# Shaping a minibinder for NrdR, swap by swap

The target, transcriptional repressor NrdR: MLCPNCHQNASRVIDSRPTDEGRTIRRRRECENCGYRFTTFERVEQSPLLVIKNDGTREAFSREKILNGVAAACQKRPVTSEQLNKLVDNVENRIRAKGVSEIYSKEIGELVMDQLADIDDVAYIRFASIYRQFTDMSSFMKTMEDMMDRHSKAK

The starting design, an 87-residue minibinder: NEEIEKLKKELMALYKPFAKPYNEFMKYLKEYKKINPDYLDADEKKDDEEKDKLVEKMNKAAKIMIKLLKEMREITKKIKEIEKKLQ

In silico complex, binder last:
Amino acid sequence: MLCPNCHQNASRVIDSRPTDEGRTIRRRRECENCGYRFTTFERVEQSPLLVIKNDGTREAFSREKILNGVAAACQKRPVTSEQLNKLVDNVENRIRAKGVSEIYSKEIGELVMDQLADIDDVAYIRFASIYRQFTDMSSFMKTMEDMMDRHSKAK
Amino acid sequence: NEEIEKLKKELMALYKPFAKPYNEFMKYLKEYKKINPDYLDADEKKDDEEKDKLVEKMNKAAKIMIKLLKEMREITKKIKEIEKKLQ
């Protein structure tokens, strides 16, 4: 860590404390070369993420957009807000684990369906009906079998 | 070979009864997609009565589609068993 005062890479941590509900570590540092004291914040890096829509346009990733879309598919279904929030958290975590800067909206839809398969069969089909294209019978049979195998184990 | 031709005939006989639930599923999928713009319009206008009506239709269609998928799944299992024997 370069010292802001003397620009030598010679600092030591003199104090560390969690902050922001444990999402950030606040550290007090002292330069071993010039004695200058400064504060750093350490958090998990979240790279900018863009969503490539079906028309080829890009927009910033939005957790709230995913939550709203899933909530619409779950209307009048026995799915709690806690289940919905956990679903979206899992989807975001899986996307960020890919380490990419861009993702297709179709890929996000598939990740959502993976989670919904374990929650509610009607909501799963409602969501899948928007995001799946069934172009021929052979392709449909393969997709259907994959969906039913996952669904049958959920409940 | 005689066994291979028998298996091919059994496979072809399964595709025909698959088509009926498949076509019916695609019919409900098409109706569901037609309802979606009407739902979005009712949601923007905050017309709760129309939204509830459309949600009931969508949920009913989805339940029928699940039943059709279960029917097709049973046929797909038989198809996969025959295809494995042909390898």

The site offers a hydrophobic patch around target M137, F140, M141, M144 and M148, bordered by acidic E145 and D149. It extends across target V122, I125 and R126 to a loop carrying Q75, K76 and R77. The binder meets it with two helices.

All structures and outcomes here come from computation, with nothing measured in the laboratory. Each candidate carries swaps in the binder and is compared with the parent, the best design so far.

## F18Y and A62V

Problem: Binder F18, in helix 1, rests against target M137, F140 and M141, while A62, in helix 2, only grazes target V122, I125 and R126. What follows from F18Y with A62V?

Solution: The pair is predicted to boost binding, and this candidate becomes the parent. V62 settles against target V122 and I125. The pose shifts, Y18 leaves the interface, and binder F25 meets target M141 and M144. Valine may fill space that alanine leaves empty, but neither swap is tested alone.

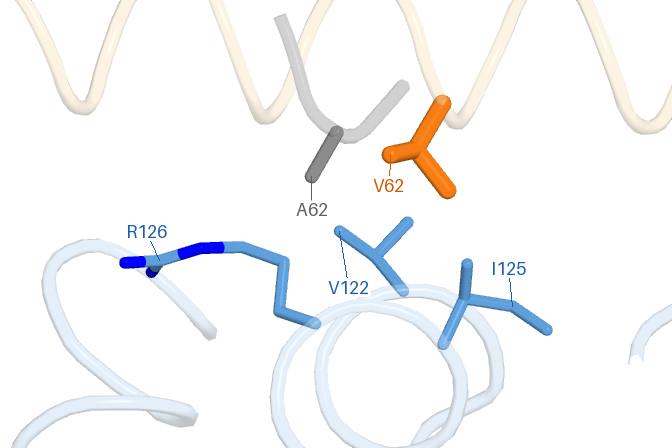
A62V beside target V122, I125 and R126, with the old side chain gray, the new one orange and target residues blue. Dashes in these pictures mark polar contacts in a single prediction; some don't hold up in repeat predictions, and the text doesn't count them.

## Y32I, V55I and K70E

Problem: In helix 1, Y32 hydrogen-bonds to target S129 and touches target F140. In helix 2, V55 meets target Q75 and K76, and K70 meets target M148. How do Y32I, V55I and K70E fare together?

Solution: Predicted affinity is lower, so the parent stays. I55 and E70 keep the same partners, whereas I32 merely brushes target S129. Losing tyrosine's ring and hydroxyl is the likeliest cost.

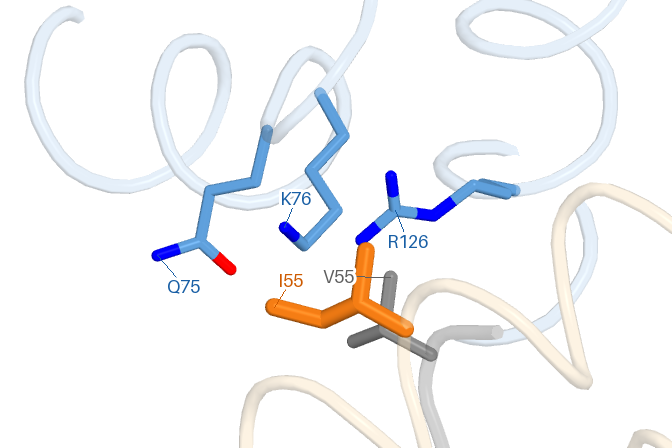
V55I with target Q75, K76 and R126.

## N59D

Problem: N59, in helix 2, hydrogen-bonds to the backbone of target Q75 and leans on target V122. With target arginines nearby, what does N59D do?

Solution: It is expected to reduce affinity sharply and is dropped. D59 forms salt bridges with target R77 and R126, but the backbone bond disappears, as does binder E56's bridge to target K76. Aspartate cannot donate a hydrogen bond as asparagine does, and the new charge pairs apparently fail to compensate.

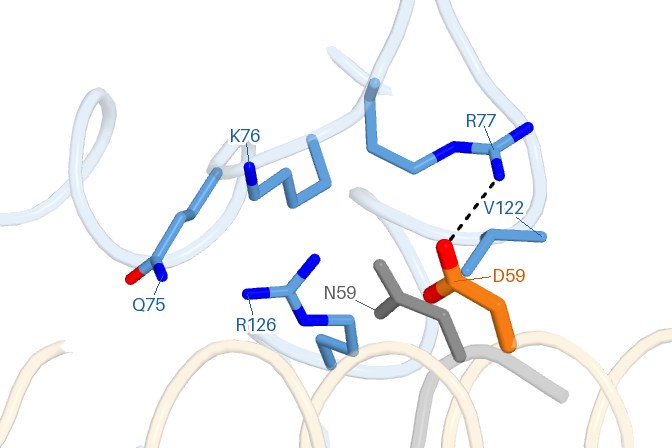
N59D among target Q75, K76, R77, V122 and R126.

## L29I, D52A and L69N

Problem: L29, in helix 1, touches target M137 and F140. In helix 2, D52 hydrogen-bonds to target Q75, and L69 lies against target M144, E145 and M148. What comes of L29I, D52A and L69N?

Solution: The candidate underperforms badly in silico and is set aside. No reliable pose emerges to show its contacts. Placing polar asparagine among methionines is a plausible cause, though the other swaps may contribute.

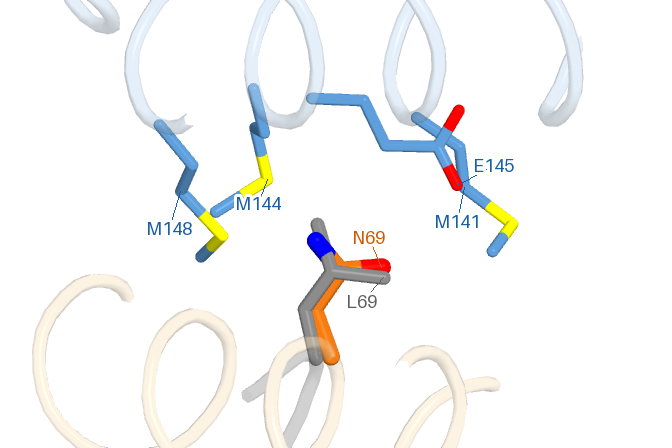
L69N, laid onto the parent's pose, with target M141, M144, E145 and M148.

## K33D and Y39I

Problem: Along helix 1, K33 skims target T135 and D136, and Y39 skims target A72, Q75 and R126. What should we expect from K33D with Y39I?

Solution: Predicted affinity is much lower, and the parent stands. Neither new residue holds a steady contact. D33 might repel target D136, but such light lost contacts hardly explain the size of the drop.

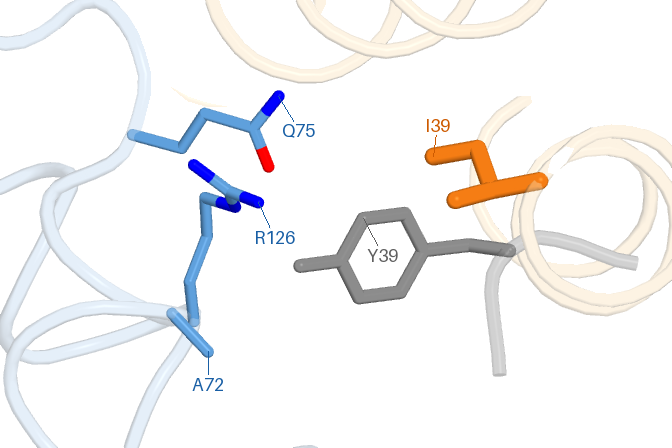
Y39I near target A72, Q75 and R126.

## K51N and N59L

Problem: In helix 2, K51 just reaches target Q75, whose backbone hydrogen-bonds with binder N59. How does the design respond to K51N and N59L?

Solution: These swaps are predicted to diminish binding greatly and are discarded. N51 has no lasting contact. L59 still touches target V122 but cannot make the hydrogen bond, and the pose shifts. As with N59D, the result suggests that the amide anchors the binder.

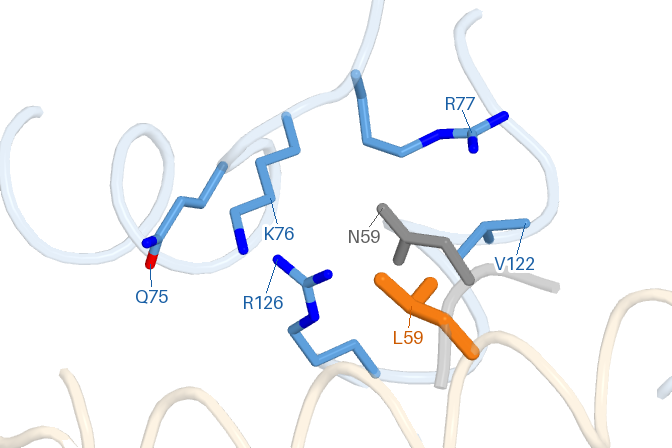
N59L with target Q75, K76, R77, V122 and R126.

## K33L

Problem: K33, in helix 1, makes only glancing contact with target T135 and D136. What does K33L bring?

Solution: The swap is expected to enhance affinity and is carried forward. L33 and binder K30 now meet target M137, while binder Y32 gains a hydrogen bond to target R126. Leucine probably helps by covering more of the hydrophobic patch.

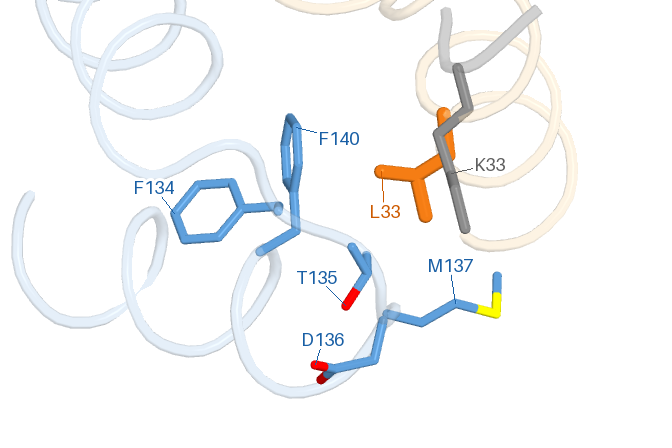
K33L beside target F134, T135, D136, M137 and F140.

## F25M, M26Q and Y32W

Problem: In helix 1, F25 sits against target M141 and M144, M26 touches target M137, and Y32 hydrogen-bonds to target R126 and S129. Where do F25M, M26Q and Y32W lead?

Solution: This candidate underperforms the parent in silico and is not kept. M25 and Q26 contact target M137, and W32 lies on target S129 and F134 without tyrosine's hydrogen bonds. Losing those bonds, or the packing of binder F25, could be responsible.

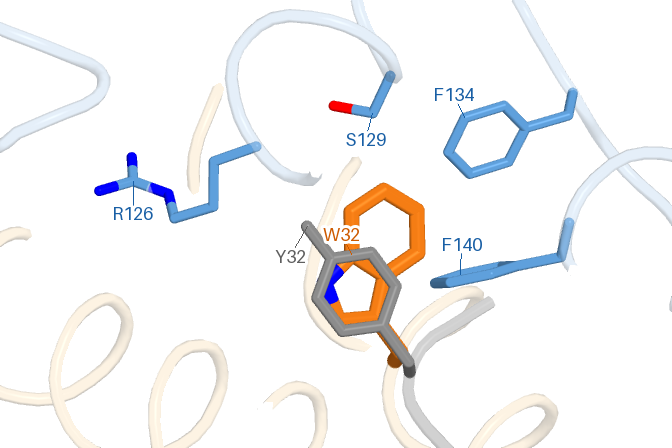
Y32W with target R126, S129, F134 and F140.

## K51L, N59G and R73F

Problem: In helix 2, K51 grazes target Q75 and N59 bonds to that residue's backbone. R73 lies along target M148 and forms a salt bridge with target D149. What happens with K51L, N59G and R73F?

Solution: Predicted affinity is far lower, leaving the parent in place. The complex cannot be modelled with confidence. Glycine removes the amide and may loosen the helix, while phenylalanine removes a charge, so several causes are possible.

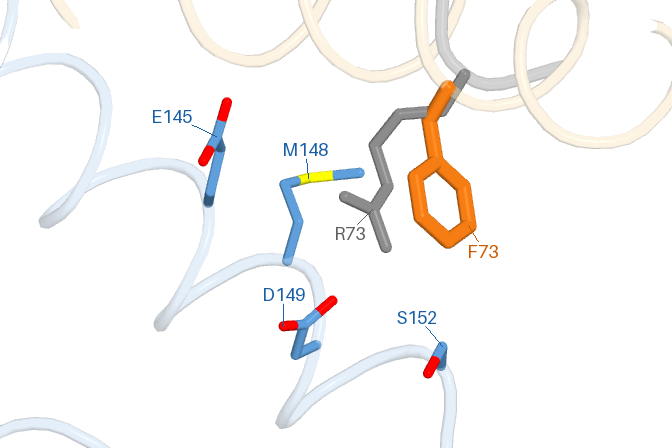
R73F with target E145, M148, D149 and S152.

## L29A and T76R

Problem: L29, in helix 1, contacts target M137 and F140, while T76, in helix 2, has no regular partner. What is the effect of L29A with T76R?

Solution: The candidate outperforms the parent in silico and replaces it. A29 retains leucine's partners, R76 forms a salt bridge with target E145, and binder L33 reaches target T135 and F140. The gain may reflect the charge pair, a closer fit around alanine, or both.

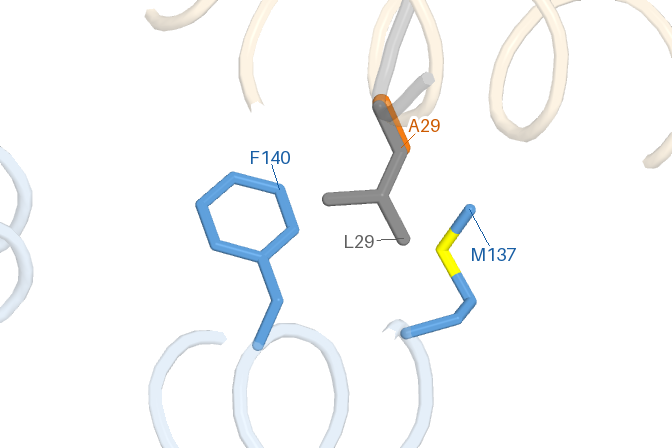
L29A beside target M137 and F140.

## M26E, L33K and I64V

Problem: In helix 1, M26 touches target M137, and L33 meets target F134, T135, M137 and F140. I64, in helix 2, makes no steady target contact. How do M26E, L33K and I64V play out?

Solution: Together they are predicted to boost binding, giving a new parent. E26 stays on target M137, K33 keeps only target T135, and V64 remains off the interface. Binder Y22 and F25 gain contact with target M137, so helix 1 may sit better overall. The contacts do not settle why, and restoring lysine need not itself be helpful.

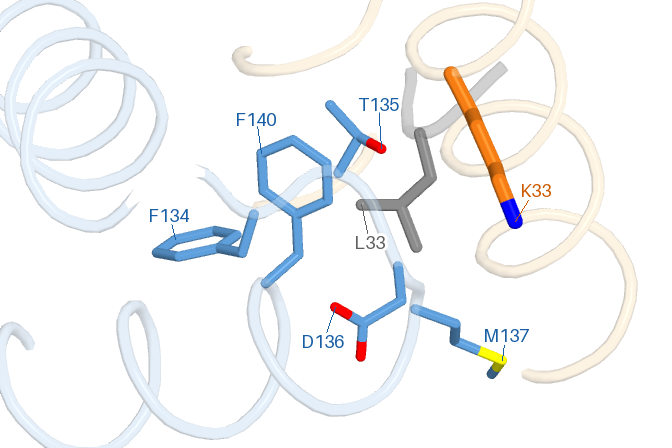
L33K with target F134, T135, D136, M137 and F140.

## F25Y

Problem: F25, in helix 1, nestles among target M137, F140, M141 and M144. What does the hydroxyl added by F25Y do?

Solution: It is expected to reduce affinity substantially, so phenylalanine stays. Y25 hydrogen-bonds to the backbone of target M141 but loses target M137 and F140. Accommodating a polar group in this oily patch probably costs more than the bond returns.

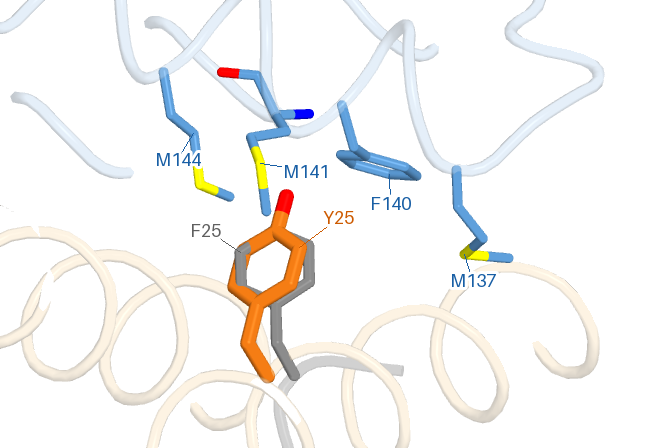
F25Y among target M137, F140, M141 and M144.

## K70R and R73H

Problem: K70 and R73, in helix 2, both touch target M148, and R73 forms salt bridges with target E145 and D149. What results from K70R with R73H?

Solution: Predicted affinity is much lower, and neither swap is kept. Both new residues still meet target M148, and R70 pairs with target D121, but H73 makes no salt bridge. Histidine, shorter and mostly neutral, seems poorly suited to this acidic edge.

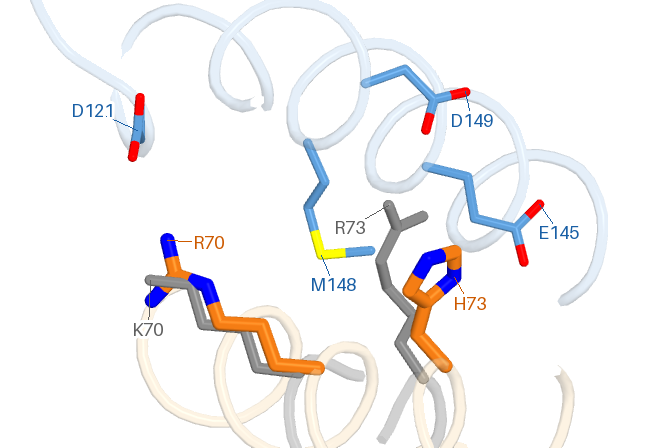
R73H and K70R with target D121, E145, M148 and D149.

## E56D and R73H

Problem: In helix 2, E56 brushes target K76, while R73 pairs with target E145 and D149. What if E56D accompanies R73H?

Solution: The combination is predicted to diminish binding and is dropped. Binder D56 and D52 gain salt bridges to target K76, but H73 has no steady contact. Losing arginine plausibly outweighs the gains at the loop.

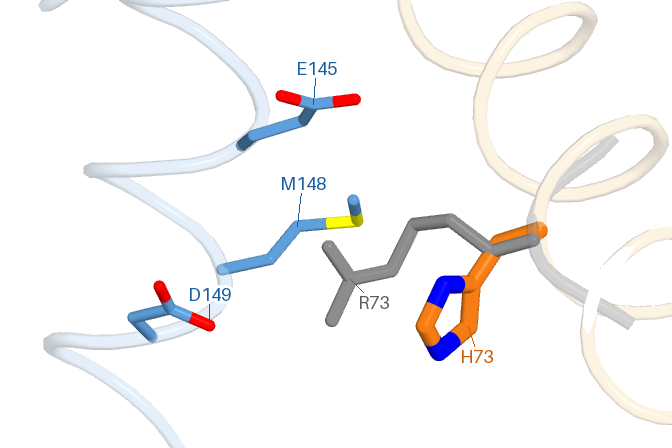
R73H near target E145, M148 and D149.

## D48N and R73H

Problem: D48, in helix 2, has no steady target partner, whereas R73 engages target E145, M148 and D149. How does D48N with R73H compare?

Solution: It underperforms in silico, and the parent remains. Neither N48 nor H73 holds the target, and binder I66 loses target V122. R73H is the common thread in these histidine candidates and the likely cause, although it is never tested alone.

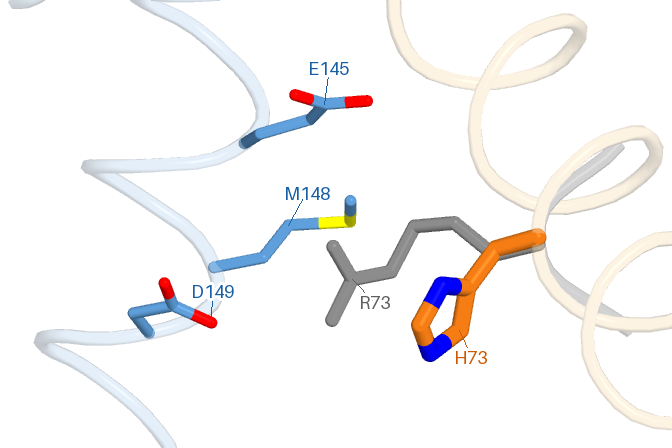
R73H alongside target E145, M148 and D149.

## Y39F

Problem: Y39, in helix 1, lightly touches target A72 and R126. What happens when Y39F removes its hydroxyl?

Solution: Predicted affinity is essentially unchanged, and the parent is retained. F39 only skims target R126, suggesting that the hydroxyl contributes little here.

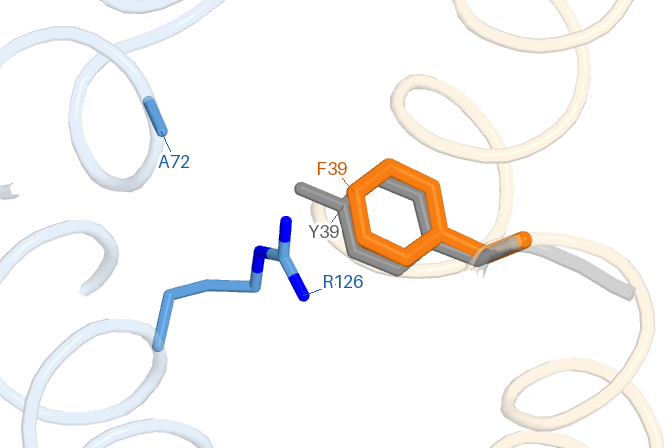
Y39F with target A72 and R126.

## Y39F and V55A

Problem: Y39 grazes target A72 and R126 from helix 1, while V55, in helix 2, rests on target Q75 and K76. What does Y39F do alongside V55A?

Solution: The candidate is about level with the parent in silico and does not replace it. F39 meets target A72, and A55 keeps target Q75 but loses target K76. Since Y39F alone is neutral, the smaller side chain at 55 appears tolerated too.

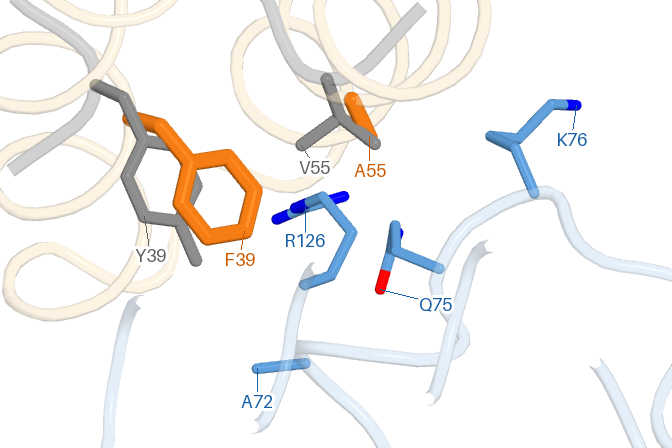
V55A and Y39F with target A72, Q75, K76 and R126.

## What NrdR asks of a binder

The best design overall comes from the M26E, L33K and I64V candidate: NEEIEKLKKELMALYKPYAKPYNEFEKYAKEYKKINPDYLDADEKKDDEEKDKLVEKMNKAVKVMIKLLKEMREIRKKIKEIEKKLQ

It carries F18Y, M26E, L29A, A62V, I64V and T76R, with position 33 back to lysine. Its predicted affinity is far higher than the starting design's, and its interface is modelled with confidence.

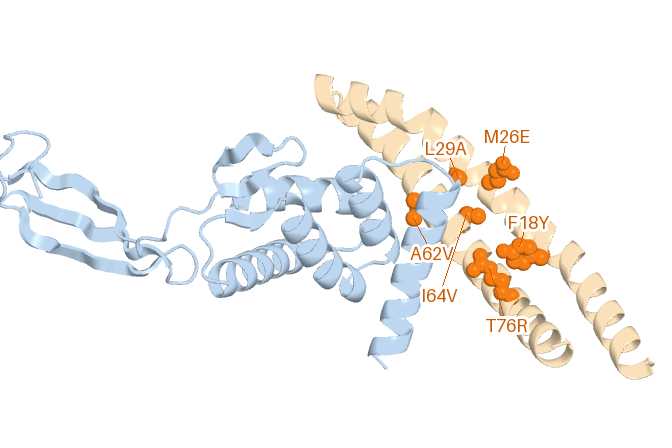
The final complex, with the target pale blue, the binder pale orange and side chains that differ from the start as orange spheres.

The predictions favor a hydrophobic center. Binder F25, M65, I66 and L69 cover the target's methionine-rich patch, a small A29 fits beside them, and V62 meets target V122 and I125. The evidence is clearest at binder position 25, where phenylalanine is strongly preferred to tyrosine.

Around that center they favor specific polar partners: binder N59 for the backbone of target Q75, binder Y32 for target R126, and arginines at binder 73 and 76 for the acidic edge formed by target E145 and D149. Of these, only N59 is tested by a lone swap. Binder position 39 accepts tyrosine or phenylalanine, 55 tolerates alanine, and 33 can be leucine or lysine depending on the surrounding sequence.

The predictions argue against replacing the amide at binder 59 or adding a hydroxyl at 25. Combined swaps also caution against a polar residue at 69, an acid at 33, and giving up Y32 or R73. A new salt bridge or hydrogen bond is worth seeking mainly where it leaves the existing packing and anchors intact.